# Nanobody substitutions against acylphosphatase

The target is acylphosphatase: MKKRLEAKVYGRVQVVMFRDFTQRNARKLGLTGFARNETDGTVWVVAEGEEEKLKLLLAKLNRGPMFARVEEVEIEWKEPSGKFRDFAIEYAN

The starting nanobody, numbered sequentially rather than by an antibody scheme, is: QVQLQESGGGLVQPGGSLRLSCAASGFTFSSHAMYWVRQAPEKGLEWVSTILSKTGKTYYADSVKGRFTVSRDNAKNTLYLQMNSLKPEDAAQYYCAKRKFSDEPNAYDYRGQGTQVTVSS

Predicted complex (target, then binder):
Amino acid sequence: MKKRLEAKVYGRVQVVMFRDFTQRNARKLGLTGFARNETDGTVWVVAEGEEEKLKLLLAKLNRGPMFARVEEVEIEWKEPSGKFRDFAIEYAN
Amino acid sequence: QVQLQESGGGLVQPGGSLRLSCAASGFTFSSHAMYWVRQAPEKGLEWVSTILSKTGKTYYADSVKGRFTVSRDNAKNTLYLQMNSLKPEDAAQYYCAKRKFSDEPNAYDYRGQGTQVTVSS
Repeated sequence: MKKRLEAKVYGRVQVVMFRDFTQRNARKLGLTGFARNETDGTVWVVAEGEEEKLKLLLAKLNRGPMFARVEEVEIEWKEPSGKFRDFAIEYAN
Repeated sequence: QVQLQESGGGLVQPGGSLRLSCAASGFTFSSHAMYWVRQAPEKGLEWVSTILSKTGKTYYADSVKGRFTVSRDNAKNTLYLQMNSLKPEDAAQYYCAKRKFSDEPNAYDYRGQGTQVTVSS
């Protein structure tokens, strides 16, 4: 079943290649969406795809890459928009 | 429904202190990261501080680090901001918030009227 995962990742998660880590894992899982650094020091992740694959991505987000320290991940599950073609790294304006 | 009510603002001289409070209801306060954000005239909404729900870890914008302290009392559903060494640049309407889950960058779910902090000589 296709779903949308929205996640806010707190901790030492910027300047540690977190968005690149997320993109690589999402692509391997066949997921679409994006990851973005936010001004409050968090990483915002939107992912769409198969629910079981999204759960695997969430497990990766809770772990993070080698130099990250993930303190907390807040999530919401939503219906997919279907608007993404790949998994991108986005930038806040 | 979510209710957030800020208080504790006022007029203070540069170098002074204020303590803001935010009474929360309509959601499980203890399970949410909470934020202070502020808005000055002719400026957008600025993130000030975050306190996490599980660990209680705190984060601050560079502009307030070392001067402001965020805290929470989960038993009273209340968020606090202790503001010391206030500067004219800190003058703003202050809001408490939780994260807004949307595609929009830096989105906050703030519902109160805010509380005004004015810093003048």

Every structure and binding outcome described here is a computational prediction, and none has been measured.

1. With R99Y, would the binder be predicted to hold the target more firmly? Yes, more firmly. In the binder's CDR3 loop, Arg99 only grazes the target's Tyr10 and Glu74. Tyr99 lies against target residues Lys8, Glu38 and Trp44 and hydrogen-bonds to Glu38, while the binder's Tyr35 gains a hydrogen bond to the target's Asp40. A flat ring probably fits these strands better than a flexible, charged chain. The substitution is carried forward.

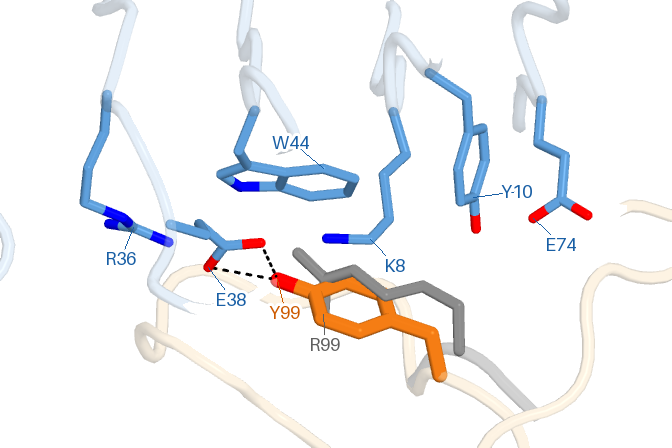
R99Y, with the old side chain gray, the new one orange, and target residues including Lys8, Glu38 and Trp44 blue. The close-ups each come from a single predicted structure, whose polar contacts are dashed; only those that persist from model to model count as bonds in the text.

2. Does F29L make this a better binder? Yes, it is predicted to. Neither phenylalanine nor leucine at this CDR1 position keeps in contact with the target. Elsewhere the mutant even loses interactions, including a salt bridge from its Asp103 to the target's Lys83, so the contacts do not explain the gain. R99Y/F29L becomes the best design so far.

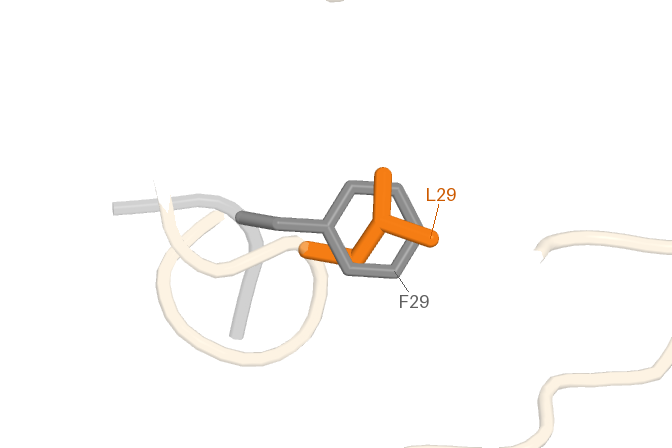
F29L in the binder, with no target residue near enough to be drawn.

3. Does F101R strengthen or weaken the modelled complex? It weakens it. Phe101 in CDR3 nestles among the target's Glu6, Trp44, Glu74, Ile75 and Glu76, with a backbone hydrogen bond to Lys78. Arginine still touches Trp44 and Glu76 and forms salt bridges with Glu74 and Glu76, but gives up the rest. Matching the nearby charges apparently cannot replace the fit of the ring, and Phe101 stays.

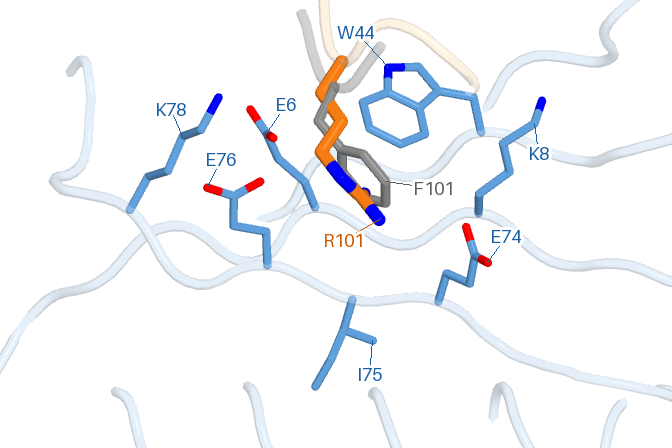
F101R among target residues including Trp44, Glu74, Glu76 and Lys78.

4. Would S53E give the binder a firmer predicted hold? No, a far weaker one than the best design so far has. Ser53 in CDR2 makes a backbone hydrogen bond with the target's Glu72. Glutamate preserves that bond but brings a negative charge close to the target's Glu72 and Glu74, making repulsion the likely cause.

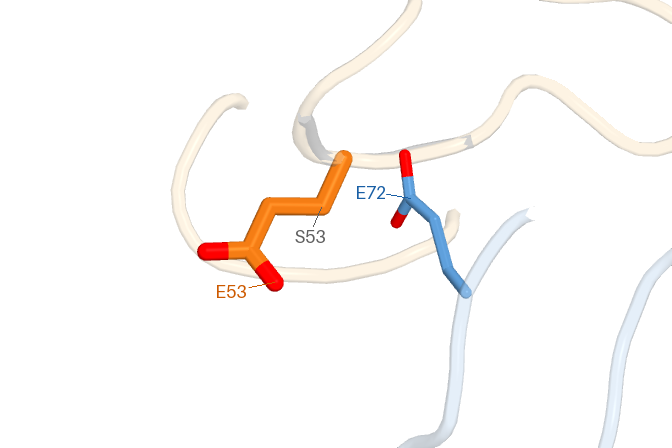
S53E beside the target's Glu72.

5. Is the D103W mutant expected to be a better binder? No, a much worse one. Asp103 in CDR3 forms a salt bridge with the target's Arg4, although it also sits near the like-charged Glu6. Tryptophan trades that bridge for packing against the target's Arg4 and Phe84, and the binder's Tyr99 loses its hold on the target's Glu38 and Trp44. The missing charge pair and the added bulk may both matter, outweighing a few contacts gained elsewhere.

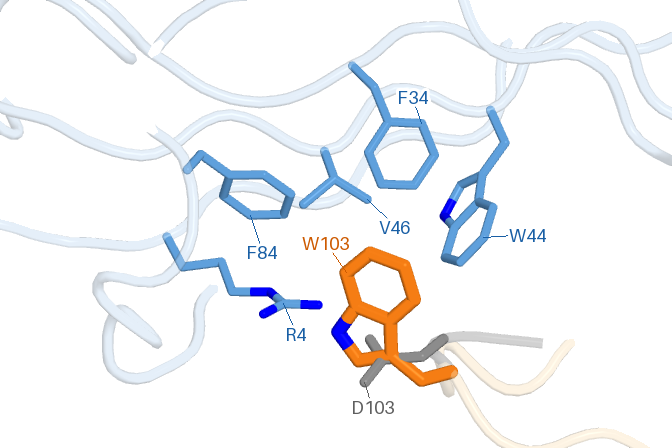
D103W with target residues including Arg4, Trp44 and Phe84.

6. Does F101D strengthen or weaken the predicted complex? It weakens it greatly. With aspartate in place of the CDR3 ring that rests on the target's Trp44 and its neighbours, the binder can no longer be placed reliably. There are no new contacts to interpret, but a short, negative side chain plausibly suits a patch containing the target's Glu6, Glu74 and Glu76 very poorly.

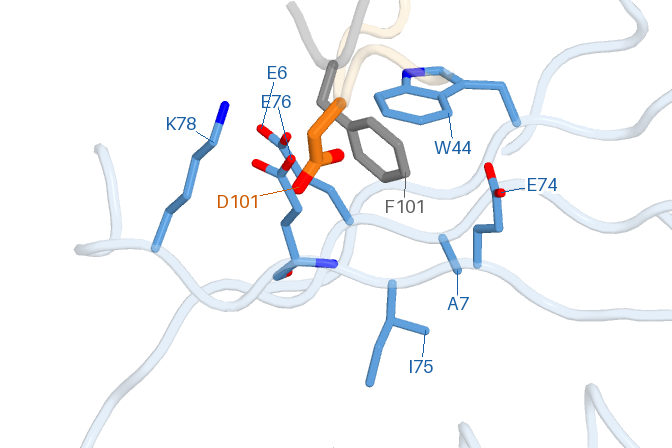
F101D laid onto the earlier design's pose, near the target's Glu6, Trp44, Glu74 and Glu76.

7. With K54N, would the binder be expected to hold on more firmly? No, about as firmly as before. Lys54 in CDR2 has a backbone hydrogen bond with the target's Glu72. Asparagine only brushes that residue, but the binder's Ser53 picks up a hydrogen bond to it, which may compensate. The lysine's charge seems to add little, and the substitution is not kept.

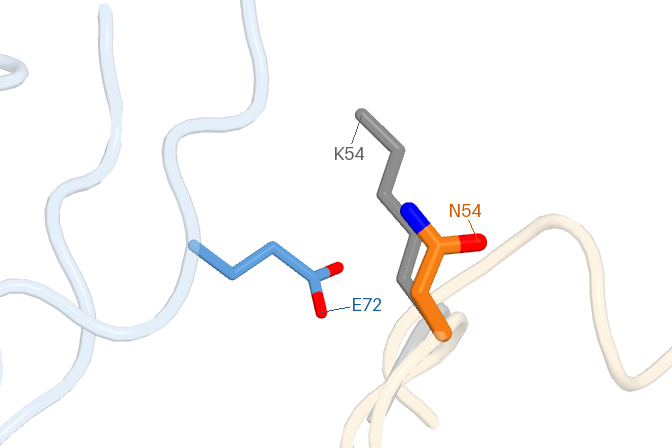
K54N next to the target's Glu72.

8. Does H32A make a better binder? No, the prediction is for a far worse one. His32 in CDR1 makes only glancing contact with the target's Glu74, yet the alanine mutant has no dependable bound position. So slight a contact does not explain so large a loss. Histidine might support the shape of the binding loops, though that is conjecture.

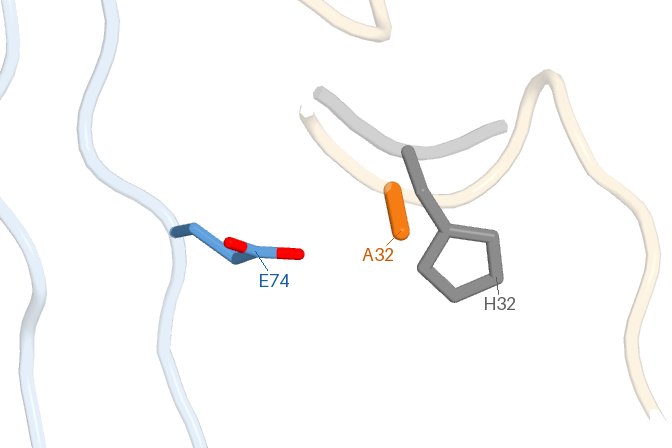
H32A with the target's Glu74.

9. Does T50Y strengthen or weaken the computed complex? It strengthens it. Thr50 in CDR2 scarcely reaches the target's Tyr10. The larger tyrosine presses against both Tyr10 and the target's loop residue Asp40, and hydrogen-bonds to the backbone of Asp40. The binder's framework residue Trp47 also gains a hydrogen bond to the backbone of the target's Thr39. The ring appears to fill space that threonine leaves open, and R99Y/F29L/T50Y is now the best design so far.

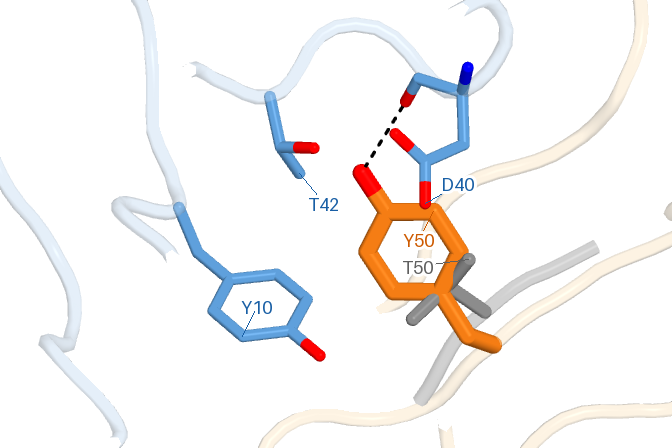
T50Y with the target's Tyr10, Asp40 and Thr42.

10. Would E104R make the binder grip more firmly? No, it is predicted to grip less firmly. Neither side chain at this CDR3 position has a lasting contact with the target. However, the binder's Tyr99 loses its packing against the target's Glu38, and the binder's Asn106 loses packing and a hydrogen bond at the target's Thr39. Reversing the charge may act indirectly, by changing how the loop sits.

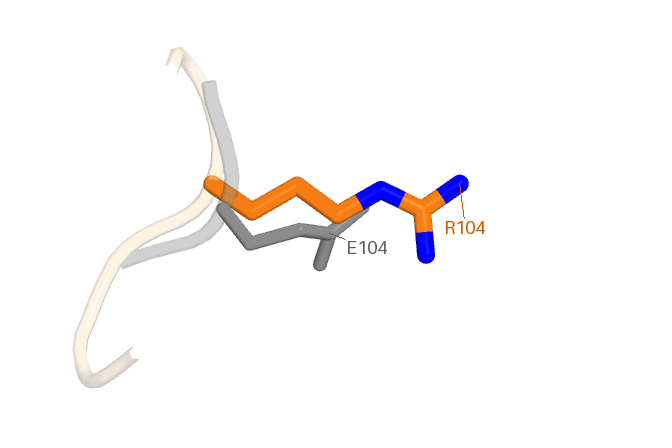
E104R in the binder, with no target residue within drawing range.

11. Does F101N improve the binder? No, its predicted binding is far worse. Asparagine keeps none of the steady contacts that phenylalanine makes around the target's Trp44, and the binder shifts position. Its Tyr35 and Tyr99 lose their hydrogen bonds to the target's Tyr10 and Glu38, respectively. Since asparagine is neutral, charge alone is unlikely to explain the earlier aspartate result. The common factor is the missing ring.

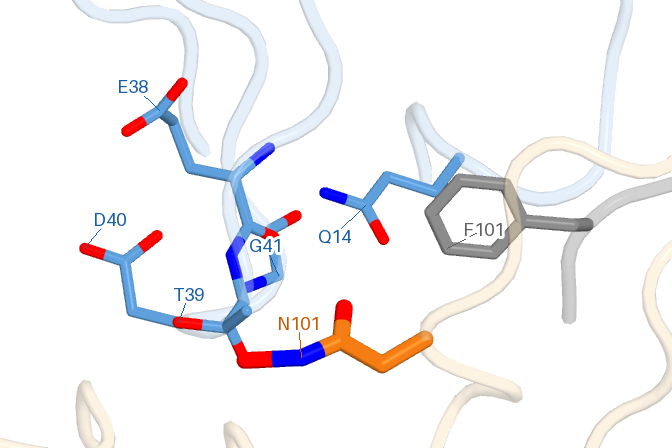
F101N with the old binder laid onto the new pose, showing target residues including Gln14, Glu38, Thr39 and Asp40.

12. Is the modelled complex stronger or weaker with N106F? It is weaker. Asn106 in CDR3 hydrogen-bonds to both the side chain and the backbone of the target's Thr39, and has a backbone hydrogen bond with the neighbouring Glu38. Phenylalanine still leans on Thr39 but makes none of these bonds. This target loop seems to prefer a polar partner to extra hydrophobic surface.

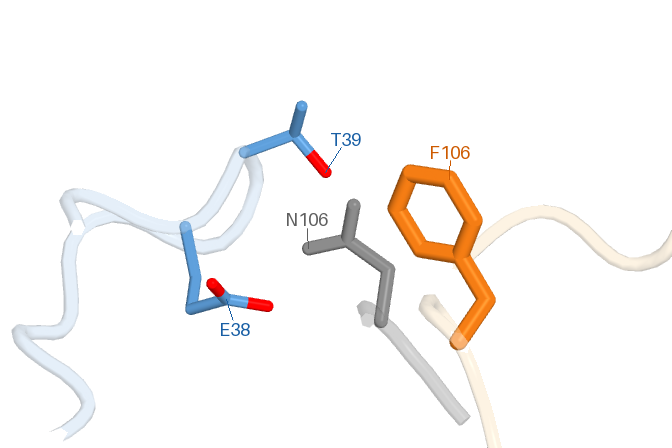
N106F beside the target's Glu38 and Thr39.

13. With S53P, would the predicted hold be firmer? No, about the same. Proline replaces the backbone hydrogen bond between this CDR2 position and the target's Glu72 with a packing contact. The binder's Lys54 now rests against Glu72 too, and its Thr55 gains hydrogen bonds there, while its Leu52 loses contact with the target's Glu71. Gains and losses appear to cancel, and Ser53 stays.

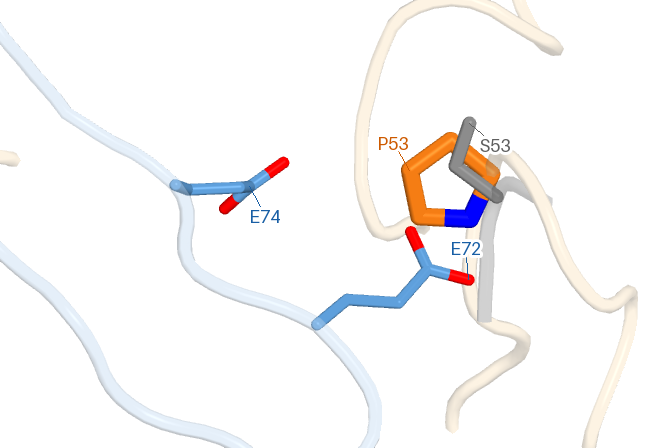
S53P near the target's Glu72 and Glu74.

14. Does Y35E make this a better binder? No, it is computed to be much worse. Tyr35 in CDR1 both touches and hydrogen-bonds to the target's Tyr10 and Asp40, whereas the mutant yields no trustworthy arrangement of the two proteins. Glutamate removes the ring and would put a negative charge near Asp40, and either change could be costly.

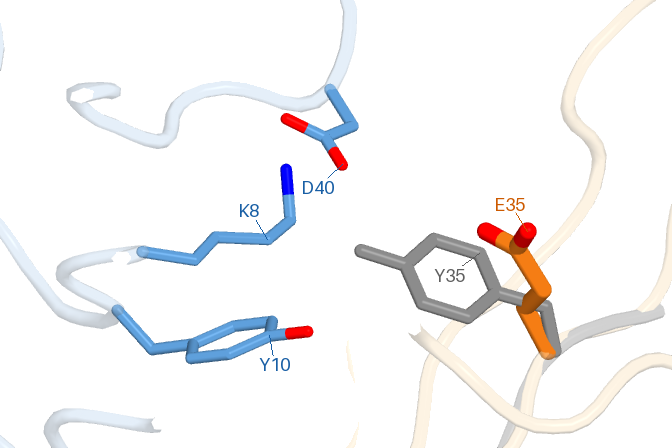
Y35E laid onto the earlier design's pose, with the target's Lys8, Tyr10 and Asp40.

15. Does Y50S strengthen or weaken the predicted complex? It weakens it. Serine loses the contacts that Tyr50 makes from CDR2 to the target's Tyr10 and Asp40, and the hydrogen bond from the binder's Trp47 to the target's Thr39 backbone goes too. Serine and threonine both carry a hydroxyl, so tyrosine's advantage probably comes from its reach and its ring.

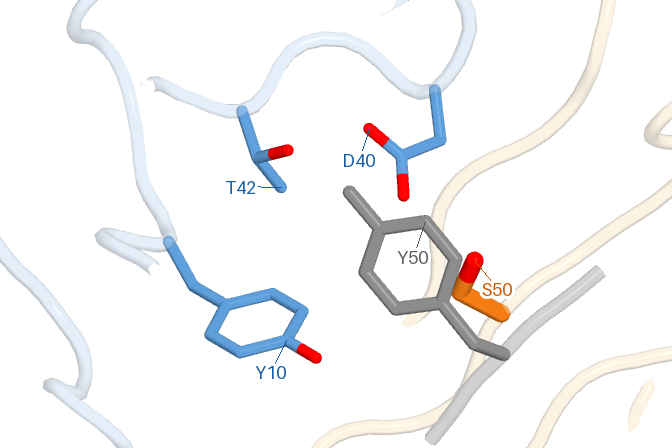
Y50S with the target's Tyr10, Asp40 and Thr42.

16. Would the Y99W mutant be expected to hold the target more firmly? No, about as firmly as the best design so far. Tryptophan in CDR3 covers the same target residues, Lys8, Glu38 and Trp44, without the hydrogen bond to Glu38. This suggests that aromatic packing is the main need here, although new polar contacts from the binder's Ser102 and Asp103 may offset the lost bond. Tyr99 is retained.

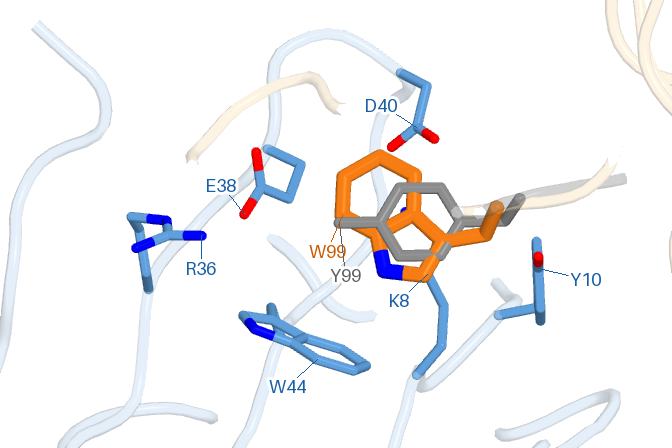
Y99W among target residues including Lys8, Glu38 and Trp44.

17. Does F101Q give a better binder? No, a far worse one in the prediction. Glutamine preserves this CDR3 position's contacts with the target's Trp44 and Glu76 and the backbone hydrogen bond with Lys78, but no longer lies against Glu6, Glu74 or Ile75. New backbone hydrogen bonds at the binder's Ser102 and Asp103 do not rescue it. A slim, polar side chain seems unable to stand in for the broad face of phenylalanine.

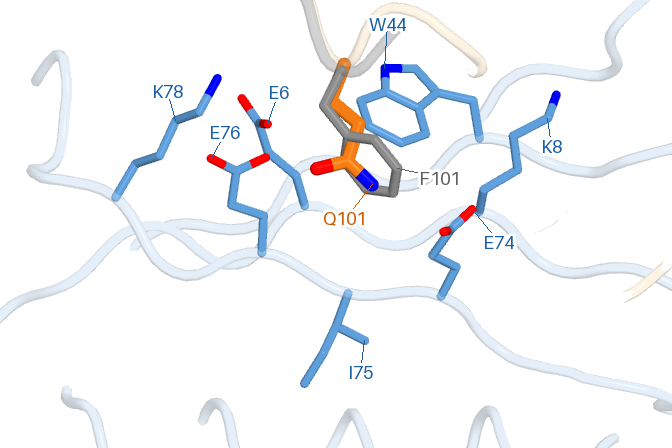
F101Q with target residues including Glu6, Trp44, Ile75 and Glu76.

18. Does Y35D strengthen or weaken the modelled complex? It weakens it severely. Without the CDR1 tyrosine that spans the target's Tyr10 and Asp40, the binder's placement again becomes uncertain. Acids of both lengths fare badly here, but these mutants cannot separate the loss of tyrosine's contacts from possible repulsion by Asp40.

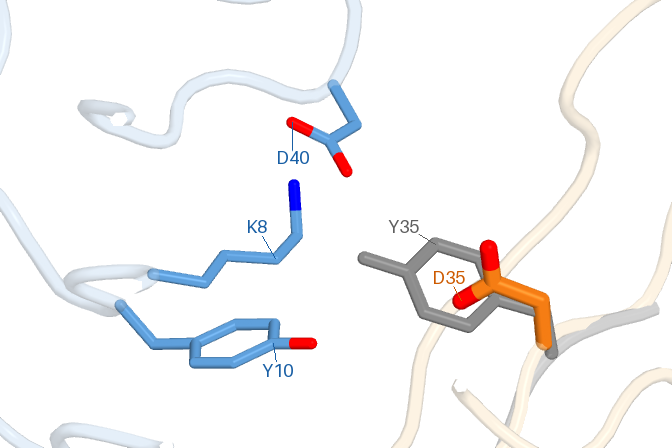
Y35D laid onto the earlier design's pose, with the target's Lys8, Tyr10 and Asp40.

The best design of the series is F29L/T50Y/R99Y. It has a confidently modelled interface and is predicted to bind far better than the starting nanobody.

Its sequence is: QVQLQESGGGLVQPGGSLRLSCAASGFTLSSHAMYWVRQAPEKGLEWVSYILSKTGKTYYADSVKGRFTVSRDNAKNTLYLQMNSLKPEDAAQYYCAKYKFSDEPNAYDYRGQGTQVTVSS

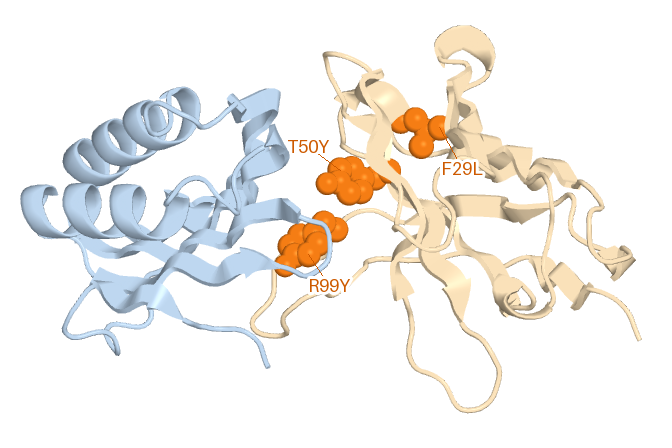
The whole final complex, with the target pale blue, the binder pale orange, and the side chains changed by F29L/T50Y/R99Y as orange spheres.

Against this target, the predictions favor aromatic side chains laid across the strands and the adjoining loop. The binder's Phe101 covers the patch around the target's Trp44 and Ile75, and outperforms every charged or polar replacement tried. Binder position 99 takes tyrosine or tryptophan against the target's Lys8, Glu38 and Trp44. Tyrosines at binder positions 35 and 50 combine packing with hydrogen bonding around the target's Tyr10 and Asp40.

Around those rings, the predictions favor specific polar partners: the binder's Asp103 for the target's Arg4, and its Asn106 for the target's Thr39. Binder positions 53 and 54 allow some freedom, accepting proline and asparagine, respectively. The binder's Leu29, His32 and Glu104 are preferred to the alternatives tried despite little or no target contact, so a residue that hardly meets the target is not automatically free to change.

The changes to avoid, on these predictions, are acids at binder positions 35, 53 and 101, which all face acidic target residues, a small side chain at position 50, and bulky rings at positions 103 and 106, where they displace a salt bridge or hydrogen bonds.